Reading a binder against the BON domain-containing protein

What should a small helical protein offer to an arginine that stands on a surface otherwise rich in acids? That arginine is the most distinctive residue of the site studied here, on a BON domain-containing protein from Actinomycetota. Around it lie glutamates, an aspartate, a greasy leucine and, further off, a tyrosine. The binder is a minibinder of 88 residues, and its second and third helices, with the loop between them, face the target.

Structures and outcomes alike are computed by a prediction model, not measured, and real binding may turn out differently.

Each variant below is compared with the current lead, the best design so far. Its swaps are carried forward only when it becomes the new lead.

Target sequence: MAATGEASAESRHYIVQRVREALAHDERTNELDLTVSVNGDKVFITGTVPTTERRDAIAVVAREVLPDHEVHNHVTLYETAEPTDGEDLS
Starting design, the first lead: SRAKAIAEAHFEMGMAERLVKQAKDKTKNPKLKAAFKKQEFAIAKLIRVFKKAKKGELSKKEEEKLIEMSKELLKEVKLVILEWQRQQ

Computed backbone of the complex, before any changes:
């Protein structure tokens, strides 16, 4: 499949918007402050979120929206000095 | 209008940011301090999104969600601030 310049840019914009809106409106993710980019059949998502559950859900939602794309979830966890909740993740 | 609602929510979020930072610095209650730290982080994220909205980088649906999320966060901020004030 060959992509042309302007047509590819418009398609990438549409794909980015679809993923952004899904991430914003899906209750599993509920995120507006993420960066989504598309290169070919790959989608890259970056930003920070407060929990591993939300980070993992981002990839799930993105794959549901774009089943034919390779999703690269580069979202990281928000870090605070010495969390007071103290719960063992293991 | 949606543009007016965005501008009002952005202003309110800026005011909330100042108040939460002050309360975070003043409180000696570790549970309240942790709550304020989480709110400060959430506020900073929404302020970045409001800046994108001012640049025209958000869709109508995203702007509506932004307004909704800001209202929910402001409600939480007010509740924690009231608890902090009760303890003073």
């Amino acid at each position: 499949m060959a992509a042309t310049g302007e047509a590819s840019a418009e398609s990438r914009h549409y794909i980015v918007q679809r993923v952004r809106e899904a991430l914003a409106h899906d209750e599993r993710t509920n995120e507006l402050d993420l960066t989504v980019s598309v290169n070919g059949d790959k989608v890259f998502i970056t930003g920070t979120v407060p929990t591993t559950e939300r980070r993992d859900a981002i990839a799930v939602v993105a794959r549901e929206v774009l089943p034919d794309h390779e999703v690269h979830n580069h979202v990281t966890l928000y870090e605070t000095a010495e969390p007071t909740d103290g719960e063992d993740l293991s | 209008s949606r543009a007016k609602a965005i501008a009002e929510a952005h202003f309110e979020m800026g005011m909330a940011e100042r108040l939460v930072k002050q309360a975070k610095d003043k409180t000696k209650n570790p549970k309240l301090k942790a709550a304020f730290k989480k709110q400060e982080f959430a506020i900073a994220k929404l302020i970045r999104v409001f800046k994108k909205a001012k640049k025209g980088e958000l869709s109508k649906k995203e702007e509506e969600k932004l307004i909704e999320m800001s209202k929910e966060l402001l409600k939480e901020v007010k509740l924690v601030i009231l608890e902090w004030q009760r303890q003073q």

Q: At the start of the binder's helix 3, what do the swaps K61R and E62R do together?

A: Computed binding goes down by a large margin, and the lead stays. In the lead, binder Glu62 forms a salt bridge with target Arg20 and packs against Arg20, Glu21 and Leu32. Lys61 lies against Glu21, and its backbone hydrogen-bonds to His25. With both swaps, the model no longer settles on a trustworthy placement. A likely reason is that Arg62 sets positive charge against Arg20, since K61R keeps its charge, though the pair is not separated here.

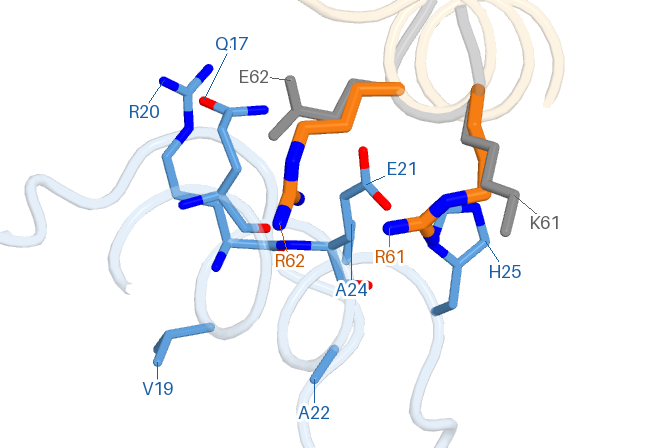
Close-up of K61R and E62R, laid onto the earlier design's pose, with the old side chains gray, the new ones orange and target residues including Arg20, Glu21 and His25 blue. Here and below, any dashes link polar atoms that lie close in one sampled model; some don't hold up in repeat predictions, and the text doesn't count them.

Q: What if Glu62 alone is cut back, with the swap E62A?

A: The calculation strongly disfavors it, and the lead is unchanged. Alanine has no charge to pair with Arg20 and little bulk to lay on Leu32, and the predicted docking becomes unreliable. Because this is a single swap, the loss belongs to position 62. Presumably the missing negative charge matters, along with the missing size.

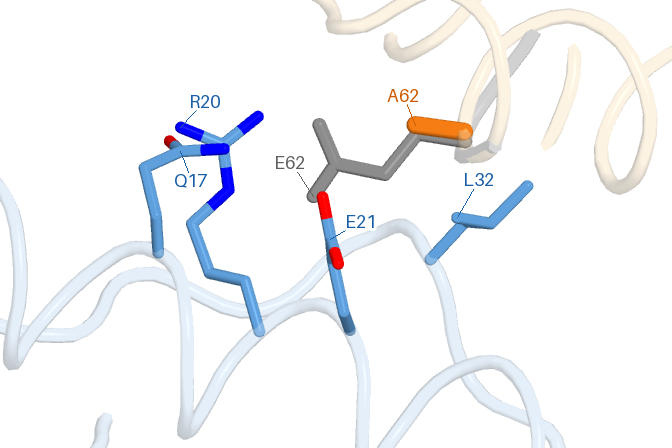
Close-up of E62A, laid onto the earlier design's pose, with target residues Gln17, Arg20, Glu21 and Leu32.

Q: Can an aromatic ring serve at position 62, in a variant that joins E62F with F41M on helix 2?

A: Predicted affinity is lower, so the lead holds. Phe41 of the binder rests on target Tyr78 in the lead, while Glu62 has its salt bridge with Arg20. Neither contact can be read with confidence in the variant. Phenylalanine restores bulk at 62 but not charge, which may be part of the problem; methionine also gives up the ring at 41, and the two effects cannot be told apart.

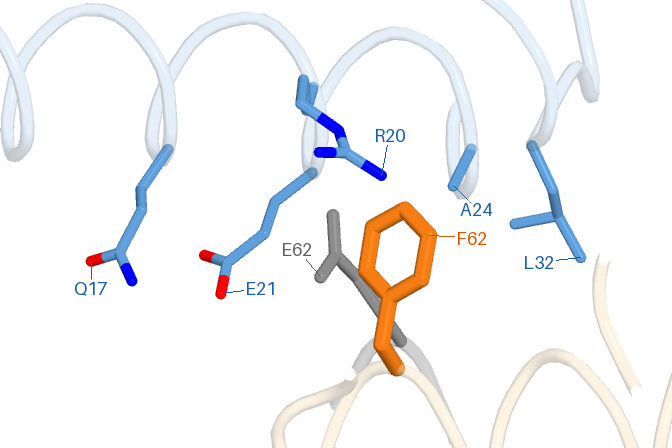
Close-up of E62F, with target residues Gln17, Arg20, Glu21, Ala24 and Leu32.

Q: On helix 2, how does the lead respond to A34Y and K45E?

A: Computed binding falls sharply, and the lead remains. Lys45 makes salt bridges with target Glu31 and Asp33, and its side chain hydrogen-bonds to the backbone of Thr48. Ala34 has no steady contact with the target. The model cannot place the variant dependably. Glutamate at 45 would face two acids with a like charge, a plausible cause, although A34Y may contribute.

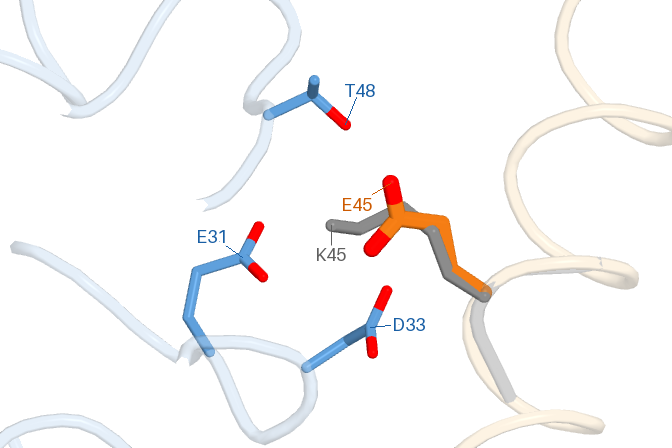
Close-up of K45E, laid onto the earlier design's pose, with target residues Glu31, Asp33 and Thr48.

Q: What does the single swap E68K do on helix 3?

A: This one is favored by the calculation, and the variant becomes the current lead, carrying Lys68 forward. Neither the old glutamate nor the new lysine shows a steady contact with the target. The one recorded gain is elsewhere, where Phe41 now also packs against target Val49. The contacts do not really explain the result, but trading a negative charge for a positive one plausibly suits so acidic a surface.

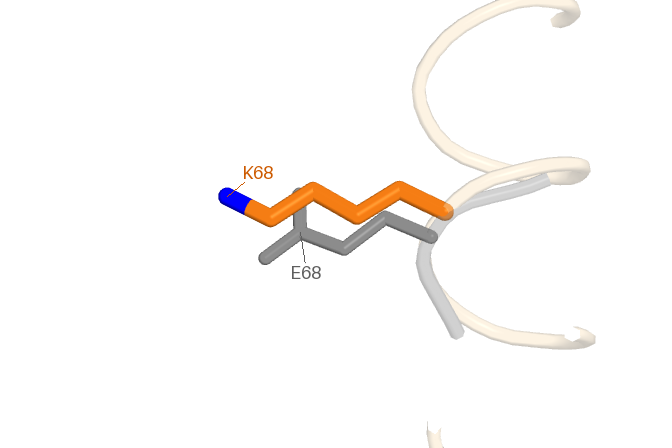
Close-up of E68K, where no target residue is close enough to be drawn.

Q: Does helix 2 tolerate F41Y together with R48E?

A: Predicted affinity is much lower, and the lead with Lys68 stays. There, Phe41 nestles among target Thr48, Val49, Pro50 and Tyr78, and Arg48 pairs with Asp33. The variant has no dependable pose. R48E puts an acid opposite an acid, which probably hurts; F41Y keeps the ring but adds a polar hydroxyl, and its share is unknown.

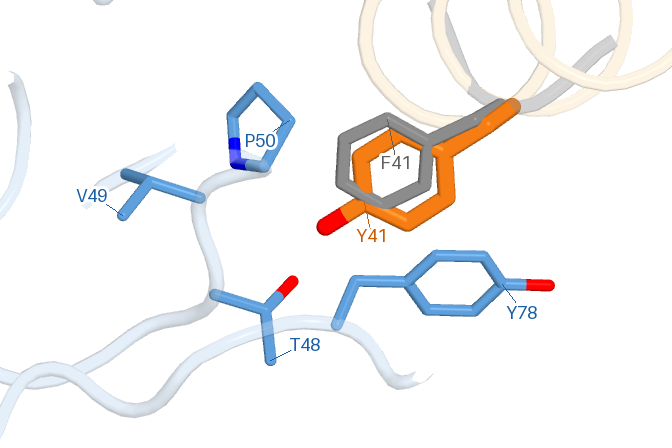
Close-up of F41Y, laid onto the earlier design's pose, with target residues Thr48, Val49, Pro50 and Tyr78.

Q: What follows from F41V on helix 2 and L58Y in the loop before helix 3?

A: The calculation disfavors the pair, and the lead is kept. Here the new contacts can be read. Val41 touches Tyr78 and Thr80 but gives up Thr48, Val49 and Pro50. Tyr58 packs against Arg20, where Leu58 had only a marginal contact, and its side chain hydrogen-bonds to the backbone of Leu32. Meanwhile Lys52 gains a salt bridge with Asp33 and Lys45 loses its own. The smaller valine probably fills the area around Tyr78 less well, and the contacts gained by Tyr58 do not make up the difference.

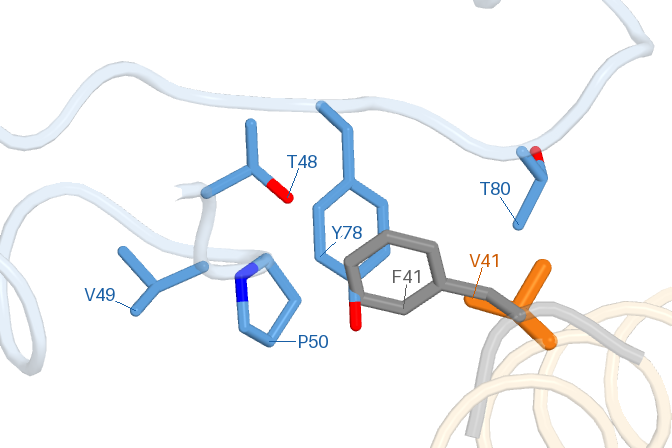
Close-up of F41V, with target residues Thr48, Val49, Pro50, Tyr78 and Thr80.

Q: Further along helix 3, what do K65A and M69Q do together?

A: Computed binding goes up, and both swaps enter the current lead. Lys65 had side-chain hydrogen bonds to Asn30 and to the backbone of Ala24; Ala65 gives these up yet still packs on Ala24, His25 and Leu32. Gln69 keeps Met69's packing on Asn30 and Leu32, and its side chain adds a hydrogen bond to the backbone of Ala24. Glutamine's polar amide may thus stand in for part of what the lysine did. Which swap brings the gain remains open.

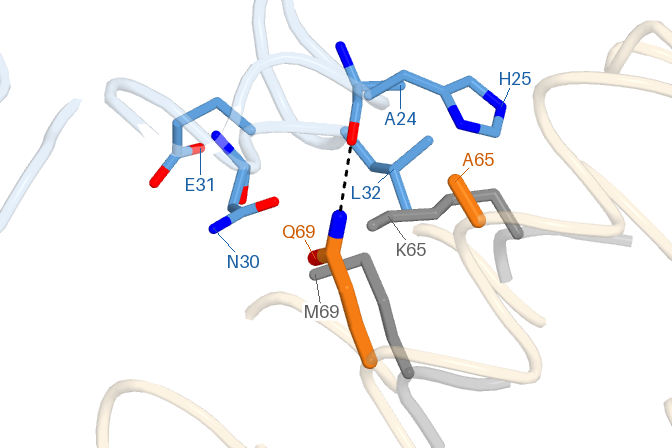
Close-up of K65A and M69Q, with target residues Ala24, His25, Asn30, Glu31 and Leu32.

Q: What if V49Q on helix 2 is combined with K68I on helix 3?

A: A large drop in predicted affinity follows, and the lead does not change. Val49 packs on target Leu32 and Asp33, and Lys68 now forms a salt bridge with Glu27. Both contacts are lost from view, as the variant has no reliable pose. The swaps put a polar side chain beside Leu32 and an uncharged one near Glu27, and either could plausibly cost binding.

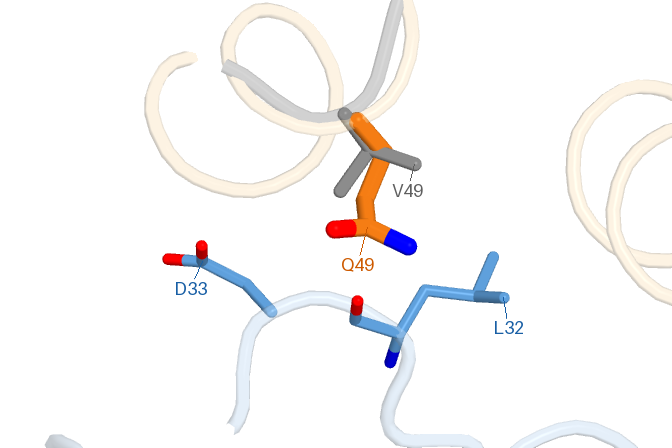
Close-up of V49Q, laid onto the earlier design's pose, with target residues Leu32 and Asp33.

Q: How do E57L and L58Q fare, side by side in the loop?

A: They are strongly disfavored by the calculation, leaving the lead in place. Glu57 meets Arg20 through a backbone hydrogen bond, and Leu58 has only a slight contact with the same residue. The model gives no trustworthy arrangement for the variant. These contacts do not explain so large a loss, because a backbone bond does not depend directly on the side chain that is swapped.

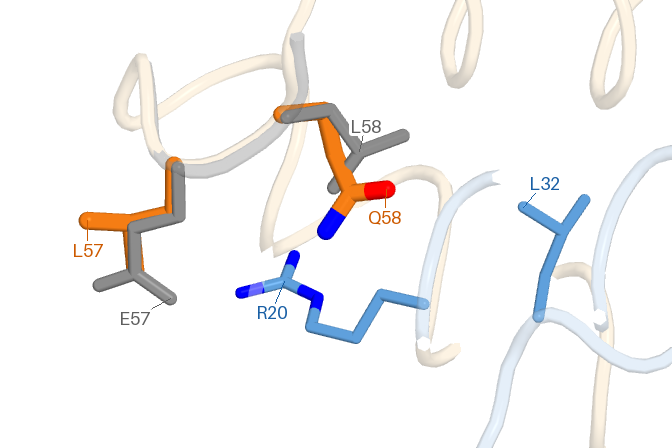
Close-up of E57L and L58Q, laid onto the earlier design's pose, with target residues Arg20 and Leu32.

Q: Might histidine replace the glutamate at position 62, as the single swap E62H?

A: Computed binding drops steeply, and the lead survives. Glu62 now hydrogen-bonds to target Gln17 as well as pairing with Arg20 and packing on Arg20, Glu21 and Leu32. Histidine is neutral or positive, so it cannot supply the negative charge that Arg20 appears to call for. The predicted pose is again too uncertain to read.

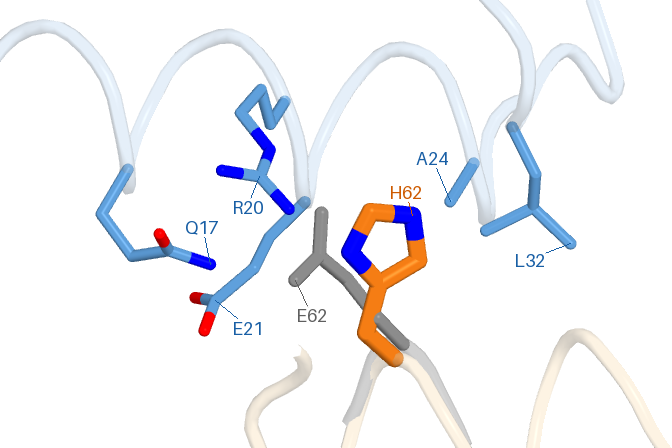
Close-up of E62H, laid onto the earlier design's pose, with target residues Gln17, Arg20, Glu21, Ala24 and Leu32.

Q: What happens on helix 2 with K45R and R48Q?

A: Predicted affinity is far lower, and neither swap is kept. Lys45 pairs with Glu31 and Asp33, and Arg48 also pairs with Asp33. K45R preserves the positive charge, whereas R48Q removes one, so the lost pairing at 48 is a reasonable suspect. With no confident placement and two swaps at once, it is no more than that.

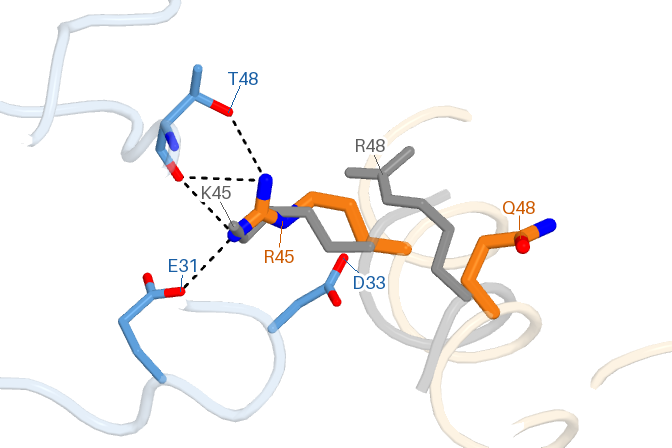
Close-up of K45R and R48Q, with target residues Glu31, Asp33 and Thr48.

Q: Do two tyrosines on helix 3, E62Y and L66Y, suit the site?

A: The calculation disfavors them by a wide margin, and the lead stands. Leu66 packs on target Leu32, next to the contacts of Glu62. Tyrosine lacks the acid's charge at 62 and is bulkier and more polar than leucine at 66. Either change may contribute, and the model offers no firm pose to decide between them.

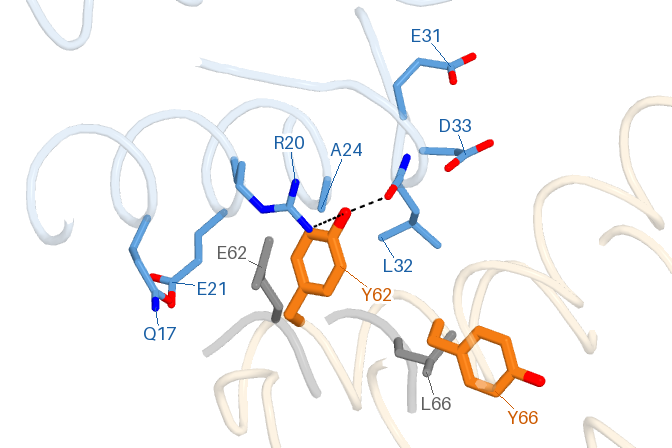
Close-up of E62Y and L66Y, with target residues including Arg20, Glu21, Leu32 and Asp33.

Q: Does K45E do any better beside Q69K on helix 3?

A: No: computed binding again goes down greatly, and the lead is retained. Lys45 has its salt bridges with Glu31 and Asp33 to lose, and Gln69 its side-chain hydrogen bond to the backbone of Ala24. The variant's docking is unresolved. Like charges at 45 are the likelier trouble, but Q69K cannot be cleared.

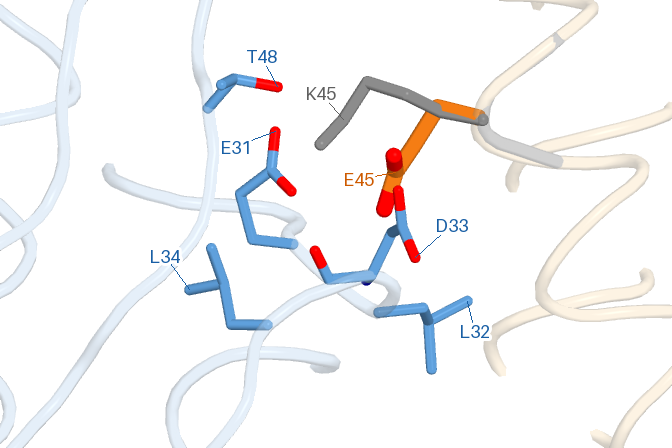
Close-up of K45E, laid onto the earlier design's pose, with target residues Glu31, Leu32, Asp33, Leu34 and Thr48.

Q: What do R48K on helix 2 and A65N on helix 3 bring?

A: Predicted affinity is much lower, so the lead continues. Lysine could still offer Asp33 a positive charge. Ala65, however, packs on Ala24, His25 and Leu32, and asparagine is larger and more polar there, which may fit poorly. No reliable pose emerges, and the swaps are not tested apart.

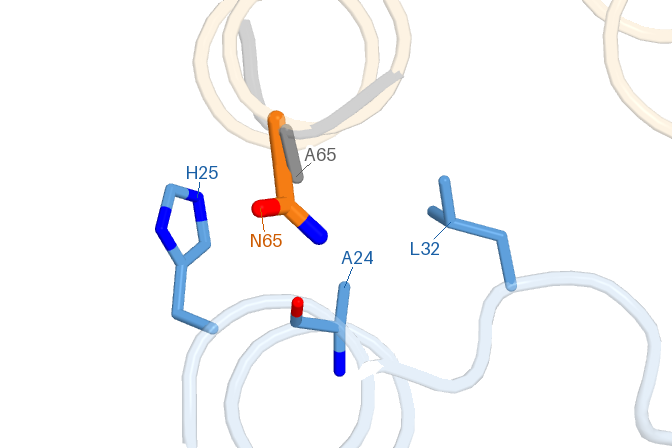
Close-up of A65N, laid onto the earlier design's pose, with target residues Ala24, His25 and Leu32.

Q: In the loop, what is the effect of L58F with S59R?

A: The pair is heavily disfavored by the calculation, and the lead keeps its loop. Ser59 hydrogen-bonds to target Gln17 and Glu21, while Leu58 only grazes Arg20. Arginine replaces a small hydroxyl with a long, charged side chain, perhaps too large for the spot. The variant's position on the target is not defined well enough to check.

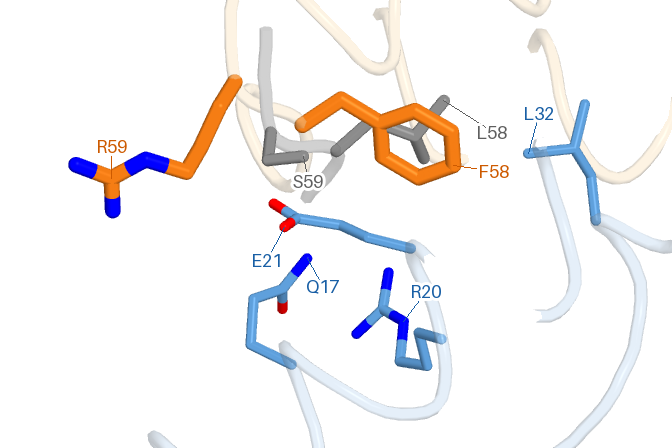
Close-up of L58F and S59R, laid onto the earlier design's pose, with target residues Gln17, Arg20, Glu21 and Leu32.

Q: What do A42G on helix 2 and E72M on helix 3 change?

A: Computed binding goes up, and the variant becomes the current lead with both swaps. None of the four side chains, old or new, has a steady contact with the target. The contacts therefore leave the gain unexplained, and neither swap can claim it alone.

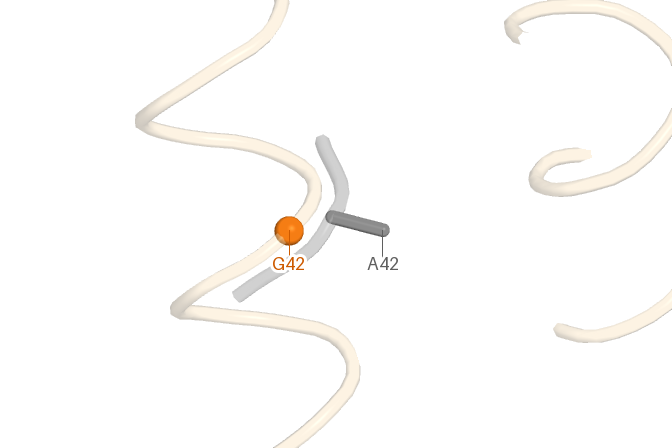
Close-up of A42G, where no target residue is close enough to be drawn.

The overall best design is this last lead, which carries E68K, K65A, M69Q, A42G and E72M. Its predicted affinity is far higher than that of the starting design, and its modelled interface is confident.

Final design: SRAKAIAEAHFEMGMAERLVKQAKDKTKNPKLKAAFKKQEFGIAKLIRVFKKAKKGELSKKEEEALIKQSKMLLKEVKLVILEWQRQQ

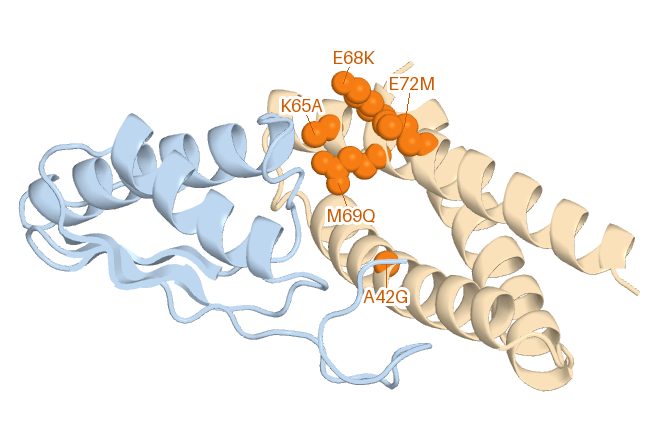
The whole final complex, with the target pale blue, the binder pale orange and the side chains that differ from the start shown as orange spheres.

What, then, does this target want from a binder? The predictions favor an acid at position 62, facing Arg20. This is the firmest lesson, since alanine and histidine each fail there alone, and arginine, phenylalanine and tyrosine fail in company. Aspartate is untried.

On helix 2, they favor positive charge at 45 and 48, opposite Glu31 and Asp33, and warn against acids there. Every test at these positions came with a second swap, and even K45R and R48K sit in losing pairs, so Lys45 and Arg48 are best left alone. Phe41 suits the patch around Tyr78; methionine, tyrosine and valine all lose, though never as single swaps. Greasy Val49 and Leu66 appear to suit Leu32, on thinner evidence.

On helix 3, a small Ala65 and a polar, uncharged Gln69 are favored as a pair. Lys68 is favored on its own, and later pairs with Glu27. In the loop, the predictions favor keeping Glu57, Leu58 and the small Ser59, whose replacements all lose in pairs. Finally, the gain from A42G and E72M is a reminder that swaps away from the target can matter for reasons the contacts do not show.